The target is ribonuclease VapC from Alphaproteobacteria.

Target sequence: MRFLVDTNVISEIRKRERADPNVIRWVSQTPAEDIGTSVLVLAEIRRGIELKRRNDPLQAKSLDRWFSQMRARLADRVIPIDETTAETLAILGIPNPLPLIDSLLAATAKVHGLTLVTRNITDIAATGVSLLDPFAAS

Starting nanobody, numbered sequentially along the chain: QVQLQESGGGLVQAGGSLRLSCAASGNALRGNSMGWYRQAPGKEREFVAAIIFLGVTFYADSVKGRFTISRDNAKNTVYLQMNSLKPEDTAVYYCASLPYNYWGQGTQVTVSS

All structures and binding outcomes here are computed predictions, with no measured affinities behind them.

## Candidate 1: G31A, S33T, L54Y

G31A, S33T and L54Y, applied together, are predicted to yield a much looser binder. In the starting nanobody, G31 of CDR1 grazes target A32, and S33 rests against target S28. L54 of CDR2 lies against target M70 and L74, while its backbone hydrogen-bonds to target R73. The candidate has no reliable modelled pose. Each substitution adds bulk, so crowding is plausible, but its source cannot be singled out. The starting design remains the parent sequence.

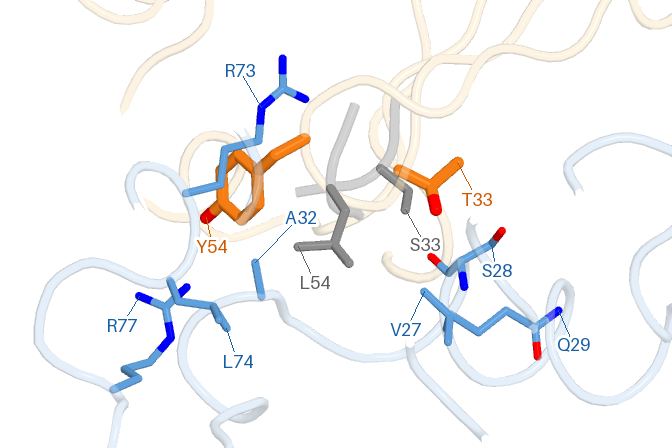
L54Y and S33T overlaid on the earlier pose near target S28, R73 and L74, with old side chains gray, new ones orange and target residues blue. Here and below, any dashes link polar atoms that lie close in one sampled model; the description keeps to bonds found in a majority of the models.

## Candidate 2: V56I

For V56I, the prediction is a large regression from the parent sequence. The binder's V56, in CDR2, sits against target I13 and R16. Isoleucine keeps the branched, hydrophobic character and adds just one carbon, yet the complex can no longer be modelled with confidence. The site may have little room to spare, and valine stays.

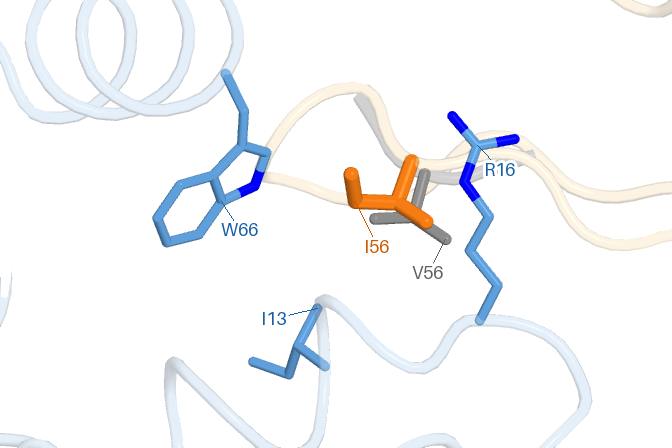
V56I with target I13, R16 and W66.

## Candidate 3: G55D

Under G55D, the predicted affinity moves sharply upward. Glycine at this CDR2 position only brushes target R73, whereas aspartate lies against the arginine and forms a salt bridge with it. The backbone hydrogen bond from binder L54 to R73 disappears, but pairing opposite charges beside a hydrophobic contact apparently more than repays that loss. This candidate becomes the parent sequence.

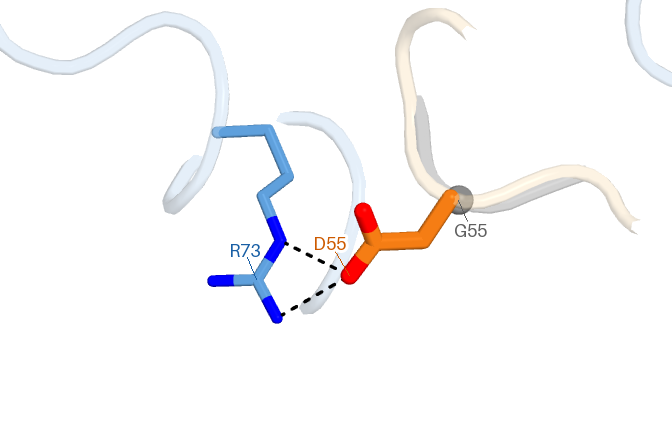
G55D with target R73.

## Candidate 4: G31L

G31L is expected to render the binder far less potent than the parent sequence. The CDR1 glycine makes only glancing contact with target A32, and with leucine in its place no dependable pose emerges. So slight a contact does not explain the loss. Glycine can adopt backbone angles that other residues resist, and the loop may rely on that freedom. G31 is kept.

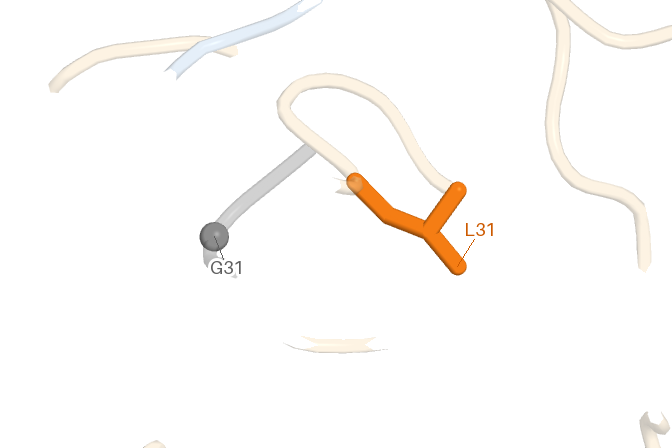
G31L overlaid on the earlier pose, with no target residue near enough to be drawn.

## Candidate 5: A28I, F58L, P99T

Taken together, A28I, F58L and P99T probably bring a gain in predicted affinity. In CDR3, P99 lies along target S28 through P31. Threonine keeps the contact with P31 and hydrogen-bonds to the backbone of S28 through both its main chain and its side chain, using donors that proline lacks.

In CDR2, L58 retains the phenylalanine's contacts with target R16 and E17 but not I24. Binder Y59 gains a backbone hydrogen bond to E17, and V56 loses touch with R16. Binder position 28, in CDR1, has no lasting contact before or after. The new hydrogen bonds offer a likely explanation, although no substitution is tested alone. All three enter the parent sequence.

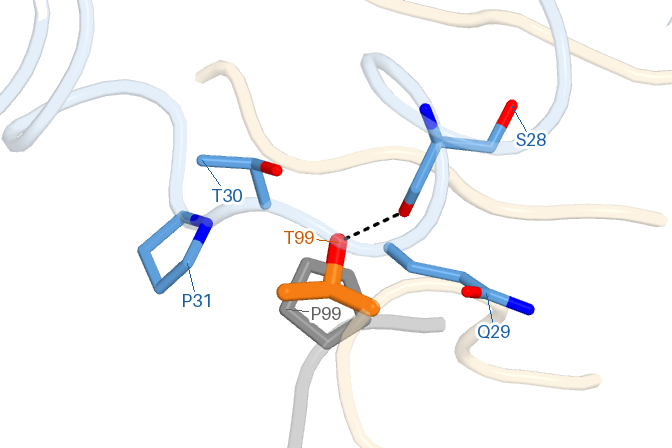
P99T with target S28, Q29, T30 and P31.

## Candidate 6: F53R, V56A, L58F

F53R, V56A and L58F are computed to yield a much weaker binder, for which no trustworthy pose is found. In the parent's CDR2, F53 nestles among target I13, V27, A32 and I35, V56 meets I13, and L58 meets R16 and E17. Arginine would bring a charge into a hydrophobic patch, and alanine would shorten the reach toward I13. Either could be costly, while F58 merely restores a residue tolerated earlier. The parent sequence stands.

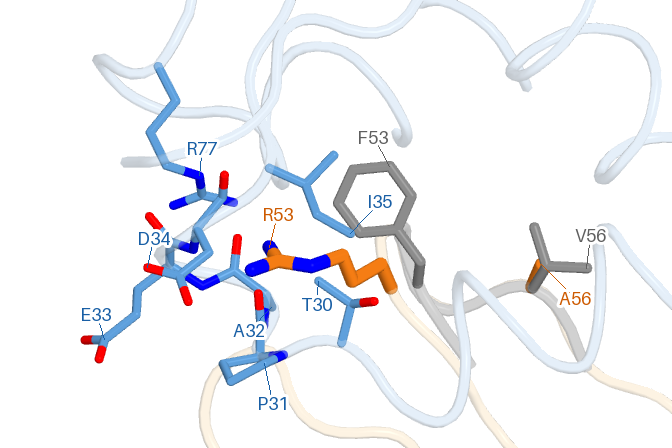
F53R and V56A overlaid on the earlier pose, with target residues including A32, E33, I35 and R77.

## Candidate 7: F53L, D55G, T99P

The prediction for F53L, D55G and T99P is a regression from the parent sequence. L53 still reaches target I13, V27 and I35, but not A32. G55 gives up the salt bridge to target R73, and P99 trades the hydrogen bonds to target S28 for contact along Q29 to P31. Binder L54 regains its backbone bond to R73 and V56 its contact with R16, while I52 leaves target I24. The lost polar pairings may account for the decline, though the smaller side chain at 53 could contribute. None is adopted.

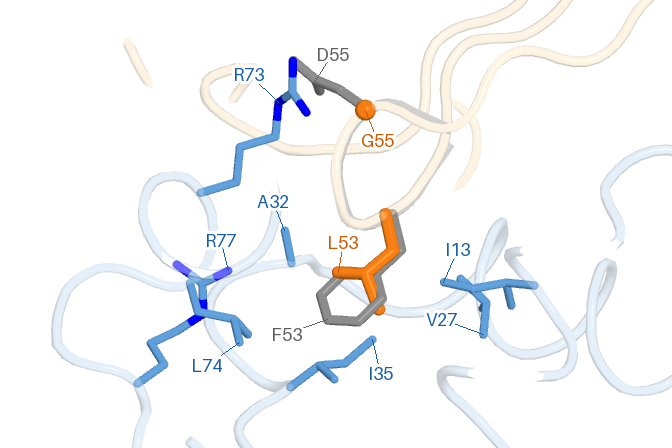
F53L and D55G with target residues including I13, V27, I35 and R73.

## Candidate 8: G31R, N32R, S33N

Under G31R, N32R and S33N, all in CDR1, modelled affinity falls steeply. Binder R32 exchanges the asparagine's hydrogen bond to the backbone of target A32 for a salt bridge with target E33. Binder N33 hydrogen-bonds to the backbone of target V27, S28 and T30, where serine simply rested against S28.

However, binder R31 comes close to the like charge of target R77. The contacts of binder I52 and L58 shift, and framework K64 loses a salt bridge it makes with target E17 in the parent. Repulsion and the removal of glycine may outweigh the new bonds. The parent sequence is retained.

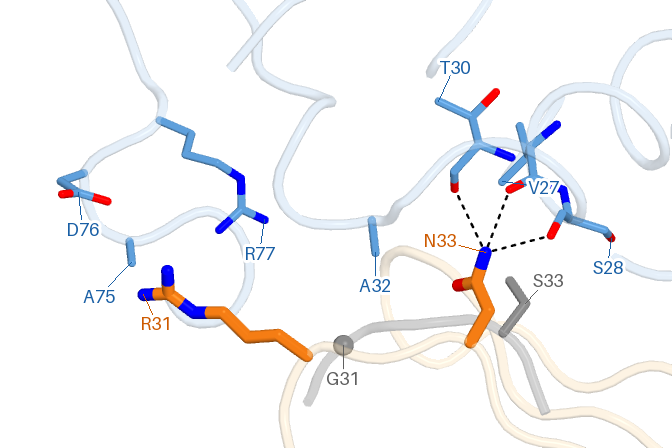
S33N and G31R with target residues including V27, S28, T30 and R77.

## Candidate 9: L54F, T57Y, L58Y

L54F, T57Y and L58Y are predicted to leave the binder far less potent. F54 adds target I10 and R73 to the leucine's contacts with I13, M70 and L74. Y58 adds target I24 and a hydrogen bond to the backbone of R16, whereas Y57 loses the threonine's faint contact with R16 and E17. Binder D55 no longer lies against R73, and Y59 loses its backbone bond to E17. The rings seem to enlarge the contact surface at the expense of their CDR2 neighbors, and they are not carried forward.

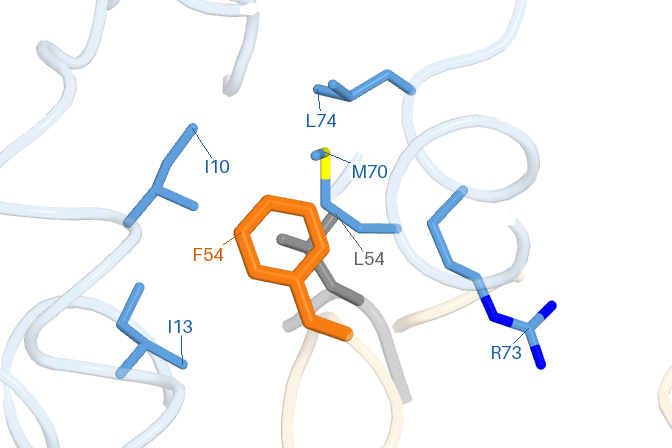
L54F with target I10, I13, M70, R73 and L74.

## Candidate 10: L54W, D55Y, L98Y

The likely effect of L54W, D55Y and L98Y is a large loss in predicted affinity. The binder cannot be placed reliably, so the old contacts are the only guide. Tryptophan must fit where leucine meets target I13, M70 and L74, Y55 removes the charge that pairs with target R73, and Y98 enlarges a CDR3 residue lying against target S28. Crowding and the missing salt bridge are both plausible causes. The parent sequence is unchanged.

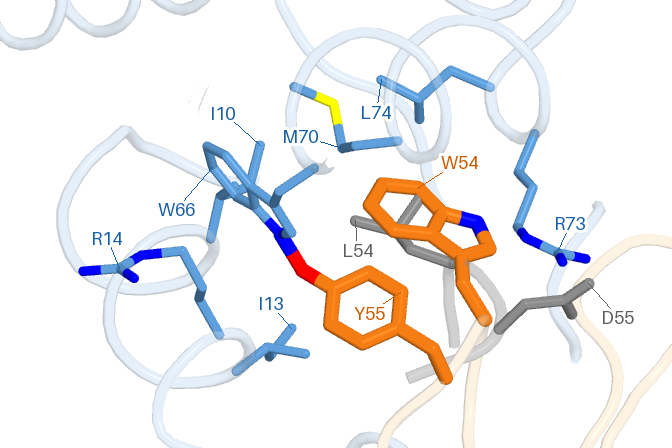
L54W and D55Y with target residues including I13, W66, M70, R73 and L74.

## Candidate 11: S33P

S33P, applied alone, yields a much looser binder in the prediction. Proline touches target S28 just as serine does. Binder F53 loses target A32, while V56 gains target R16 and T99 gains target Q29 and T30. These modest shifts hardly explain so large a drop. Proline restricts the backbone and removes both an amide hydrogen and the serine hydroxyl, which may disturb CDR1. Serine stays.

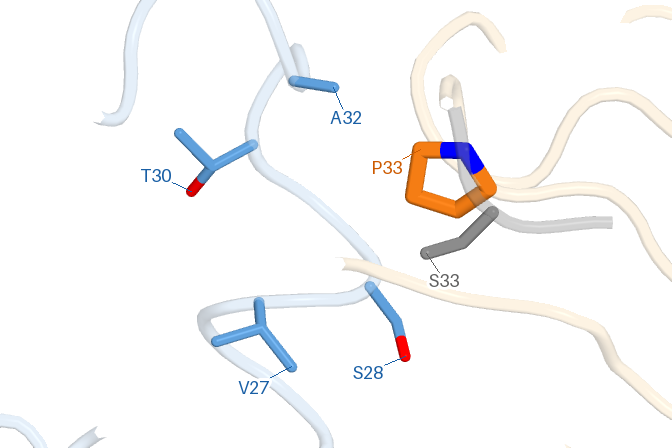
S33P with target V27, S28, T30 and A32.

## Candidate 12: I52M

With I52M, the computed result is a step back from the parent sequence. The CDR2 isoleucine contacts target I24, and the longer methionine extends to V27 and S28 as well. At the same time, the salt bridge between binder K64 and target E17 is lost. The flexible side chain may seat the binder slightly differently, so that wider contact brings no benefit. I52 is retained.

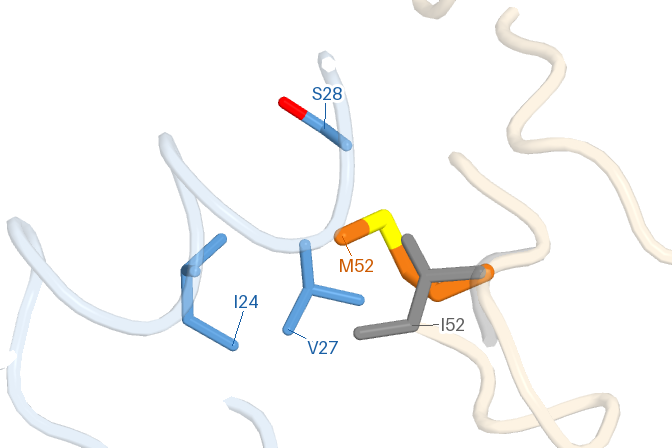
I52M with target I24, V27 and S28.

## Candidate 13: R30K

Under R30K, the predicted affinity stays about the same. Arginine and lysine at this CDR1 position each only skim target A32. An exchange that preserves charge at the margin of the interface has little to disturb, and the parent sequence keeps R30.

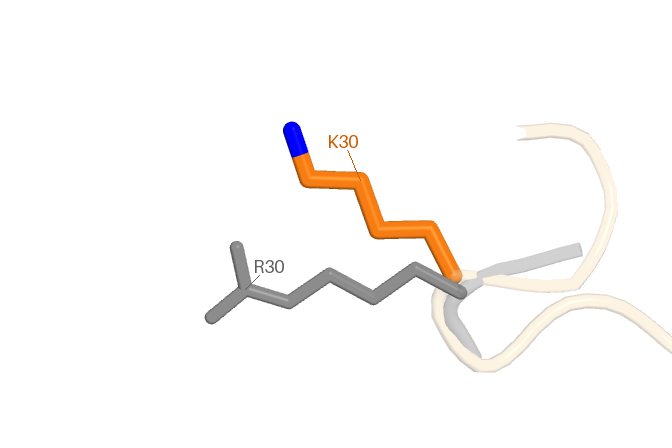
R30K, with no target residue near enough to be drawn.

## Candidate 14: L58T

L58T is expected to make the binder less potent than the parent sequence. Threonine still meets target R16 and E17, and binder V56 regains contact with R16, so the contacts alone do not account for the decline. Leucine, being longer and wholly nonpolar, may better cover the hydrocarbon portions of these charged side chains. It remains in place.

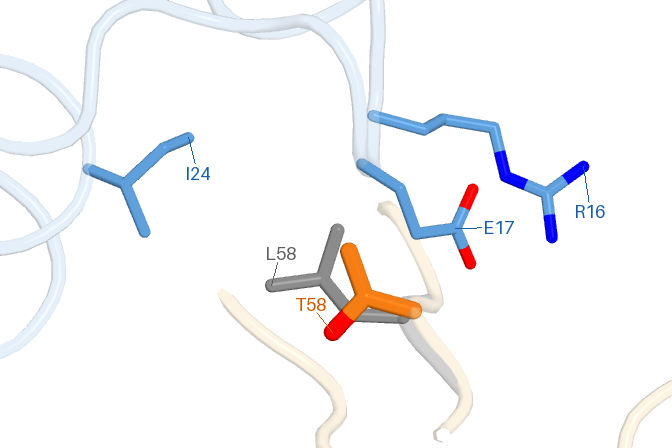
L58T with target R16, E17 and I24.

## Candidate 15: L54S, V56L, Y100L

L54S, V56L and Y100L together probably cost a great deal of predicted affinity, and the model settles on no credible complex. Serine withdraws hydrophobic surface from target I13, M70 and L74. L56 adds bulk beside I13, at the position where isoleucine is already poorly tolerated. In CDR3, L100 removes the ring that rests against target P31. Their separate costs are unknown, and the parent sequence stands.

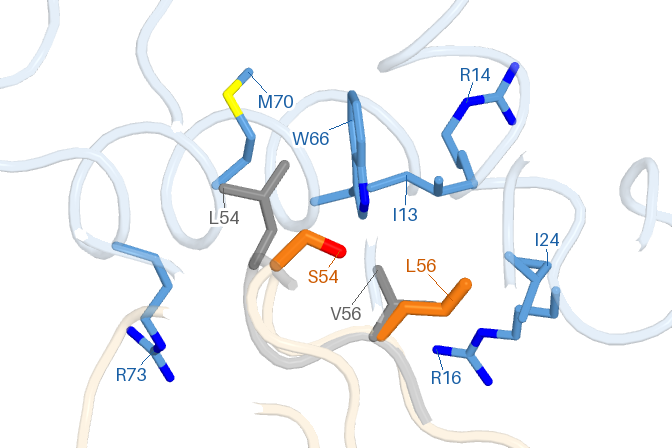
L54S and V56L overlaid on the earlier pose, with target residues including I13, R16, W66 and M70.

## Candidate 16: S33I, I52T, Y59I

S33I, I52T and Y59I are predicted to yield a far weaker binder, again without a well-defined pose. I33 puts a branched side chain where serine meets target S28, and T52 brings a polar group to the hydrophobic target I24. Binder Y59 bonds to target E17 through its backbone, so any effect of I59 may be indirect, through the shape of CDR2. None is kept.

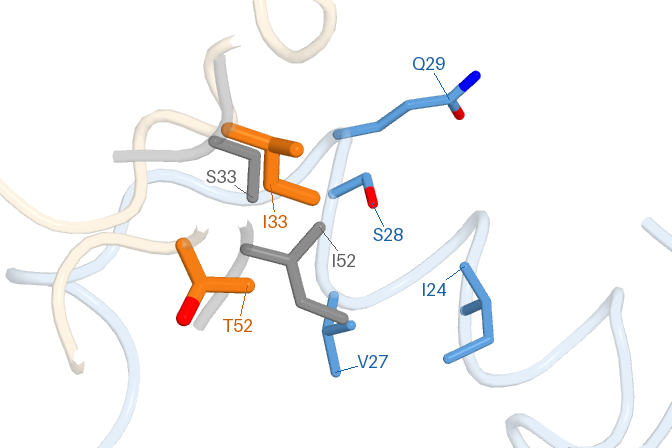
I52T and S33I overlaid on the earlier pose, with target I24, V27, S28 and Q29.

## Candidate 17: G31P, S33Y, L58I

For G31P, S33Y and L58I, the prediction is a marked regression. Binder P31 loses the glycine's slight contact with target A32, while Y33 still meets target S28 and I58 still meets R16 and E17. Binder N32 gains contacts with target T30 and A32, but I52, F53 and L98 part from target I24, A32 and S28, respectively. A stiffer, bulkier CDR1 may be displacing the other loops. The parent sequence is retained.

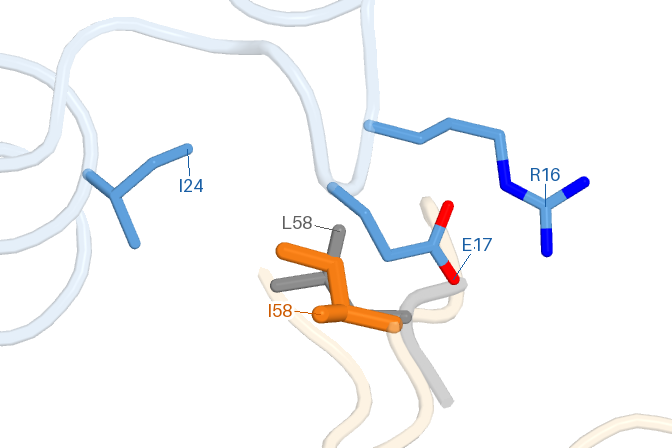
L58I with target R16, E17 and I24.

## Candidate 18: T99N

Under T99N, the modelled affinity moves downward. Asparagine hydrogen-bonds to the backbone of target S28 and T30, but it lacks the threonine's main-chain bond to S28 and its contact with target P31. Threonine appears to suit this stretch because it combines hydrogen bonding with a compact nonpolar surface. T99 stays.

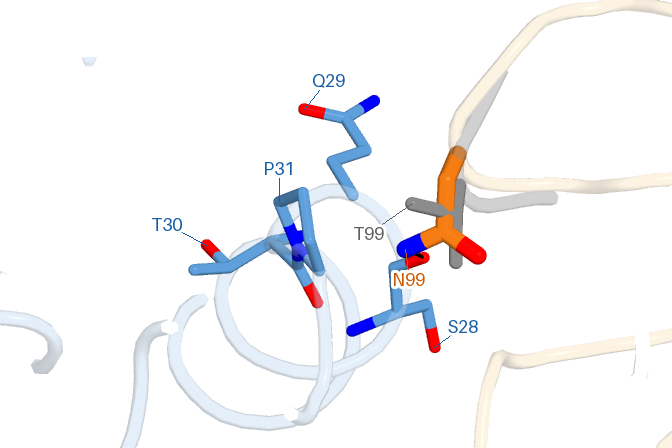
T99N with target S28, Q29, T30 and P31.

## What the predictions favor

The best design overall is candidate 5, which carries A28I, G55D, F58L and P99T. It has a confidently modelled interface and is predicted to bind far better than the starting nanobody.

Final sequence: QVQLQESGGGLVQAGGSLRLSCAASGNILRGNSMGWYRQAPGKEREFVAAIIFLDVTLYADSVKGRFTISRDNAKNTVYLQMNSLKPEDTAVYYCASLTYNYWGQGTQVTVSS

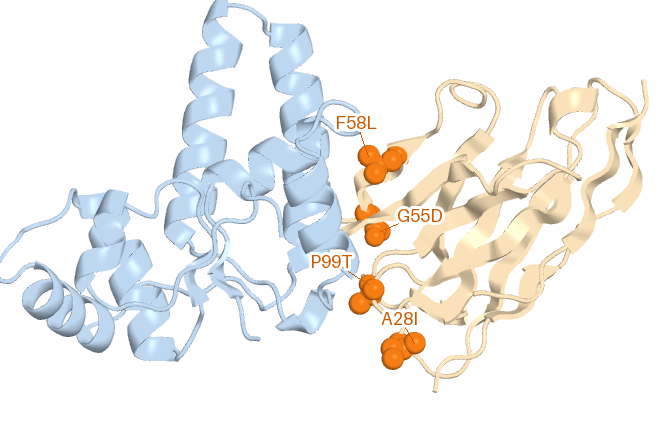
The final complex, with the target pale blue, the binder pale orange and side chains that differ from the start as orange spheres.

The predictions favor a closely fitted hydrophobic CDR2. Binder I52 meets target I24, F53 covers I13, V27, A32 and I35, L54 meets I13, M70 and L74, and V56 lies against I13. Beside this core, an acidic residue at binder position 55, paired with target R73, gives the clearest single gain. Leucine at 58 covers target R16 and E17, and E17 also engages the binder's Y59 backbone and K64.

Along target S28 to P31, the preferred CDR3 has a small hydrogen-bonding threonine at 99, flanked by L98 and Y100. In CDR1, the models favor glycine at 31 and serine at 33, with N32 bonding to the backbone of target A32, while position 30 accepts arginine or lysine.

The predictions argue against replacing the binder's G31, enlarging V56, or placing proline at 33, methionine at 52, threonine at 58 or asparagine at 99. Large aromatics at 54, arginine at 53 and a positive charge near target R77 also look unfavorable, though each is seen only in combination. Extra contacts are a poor guide on this surface when they come at the cost of existing ones.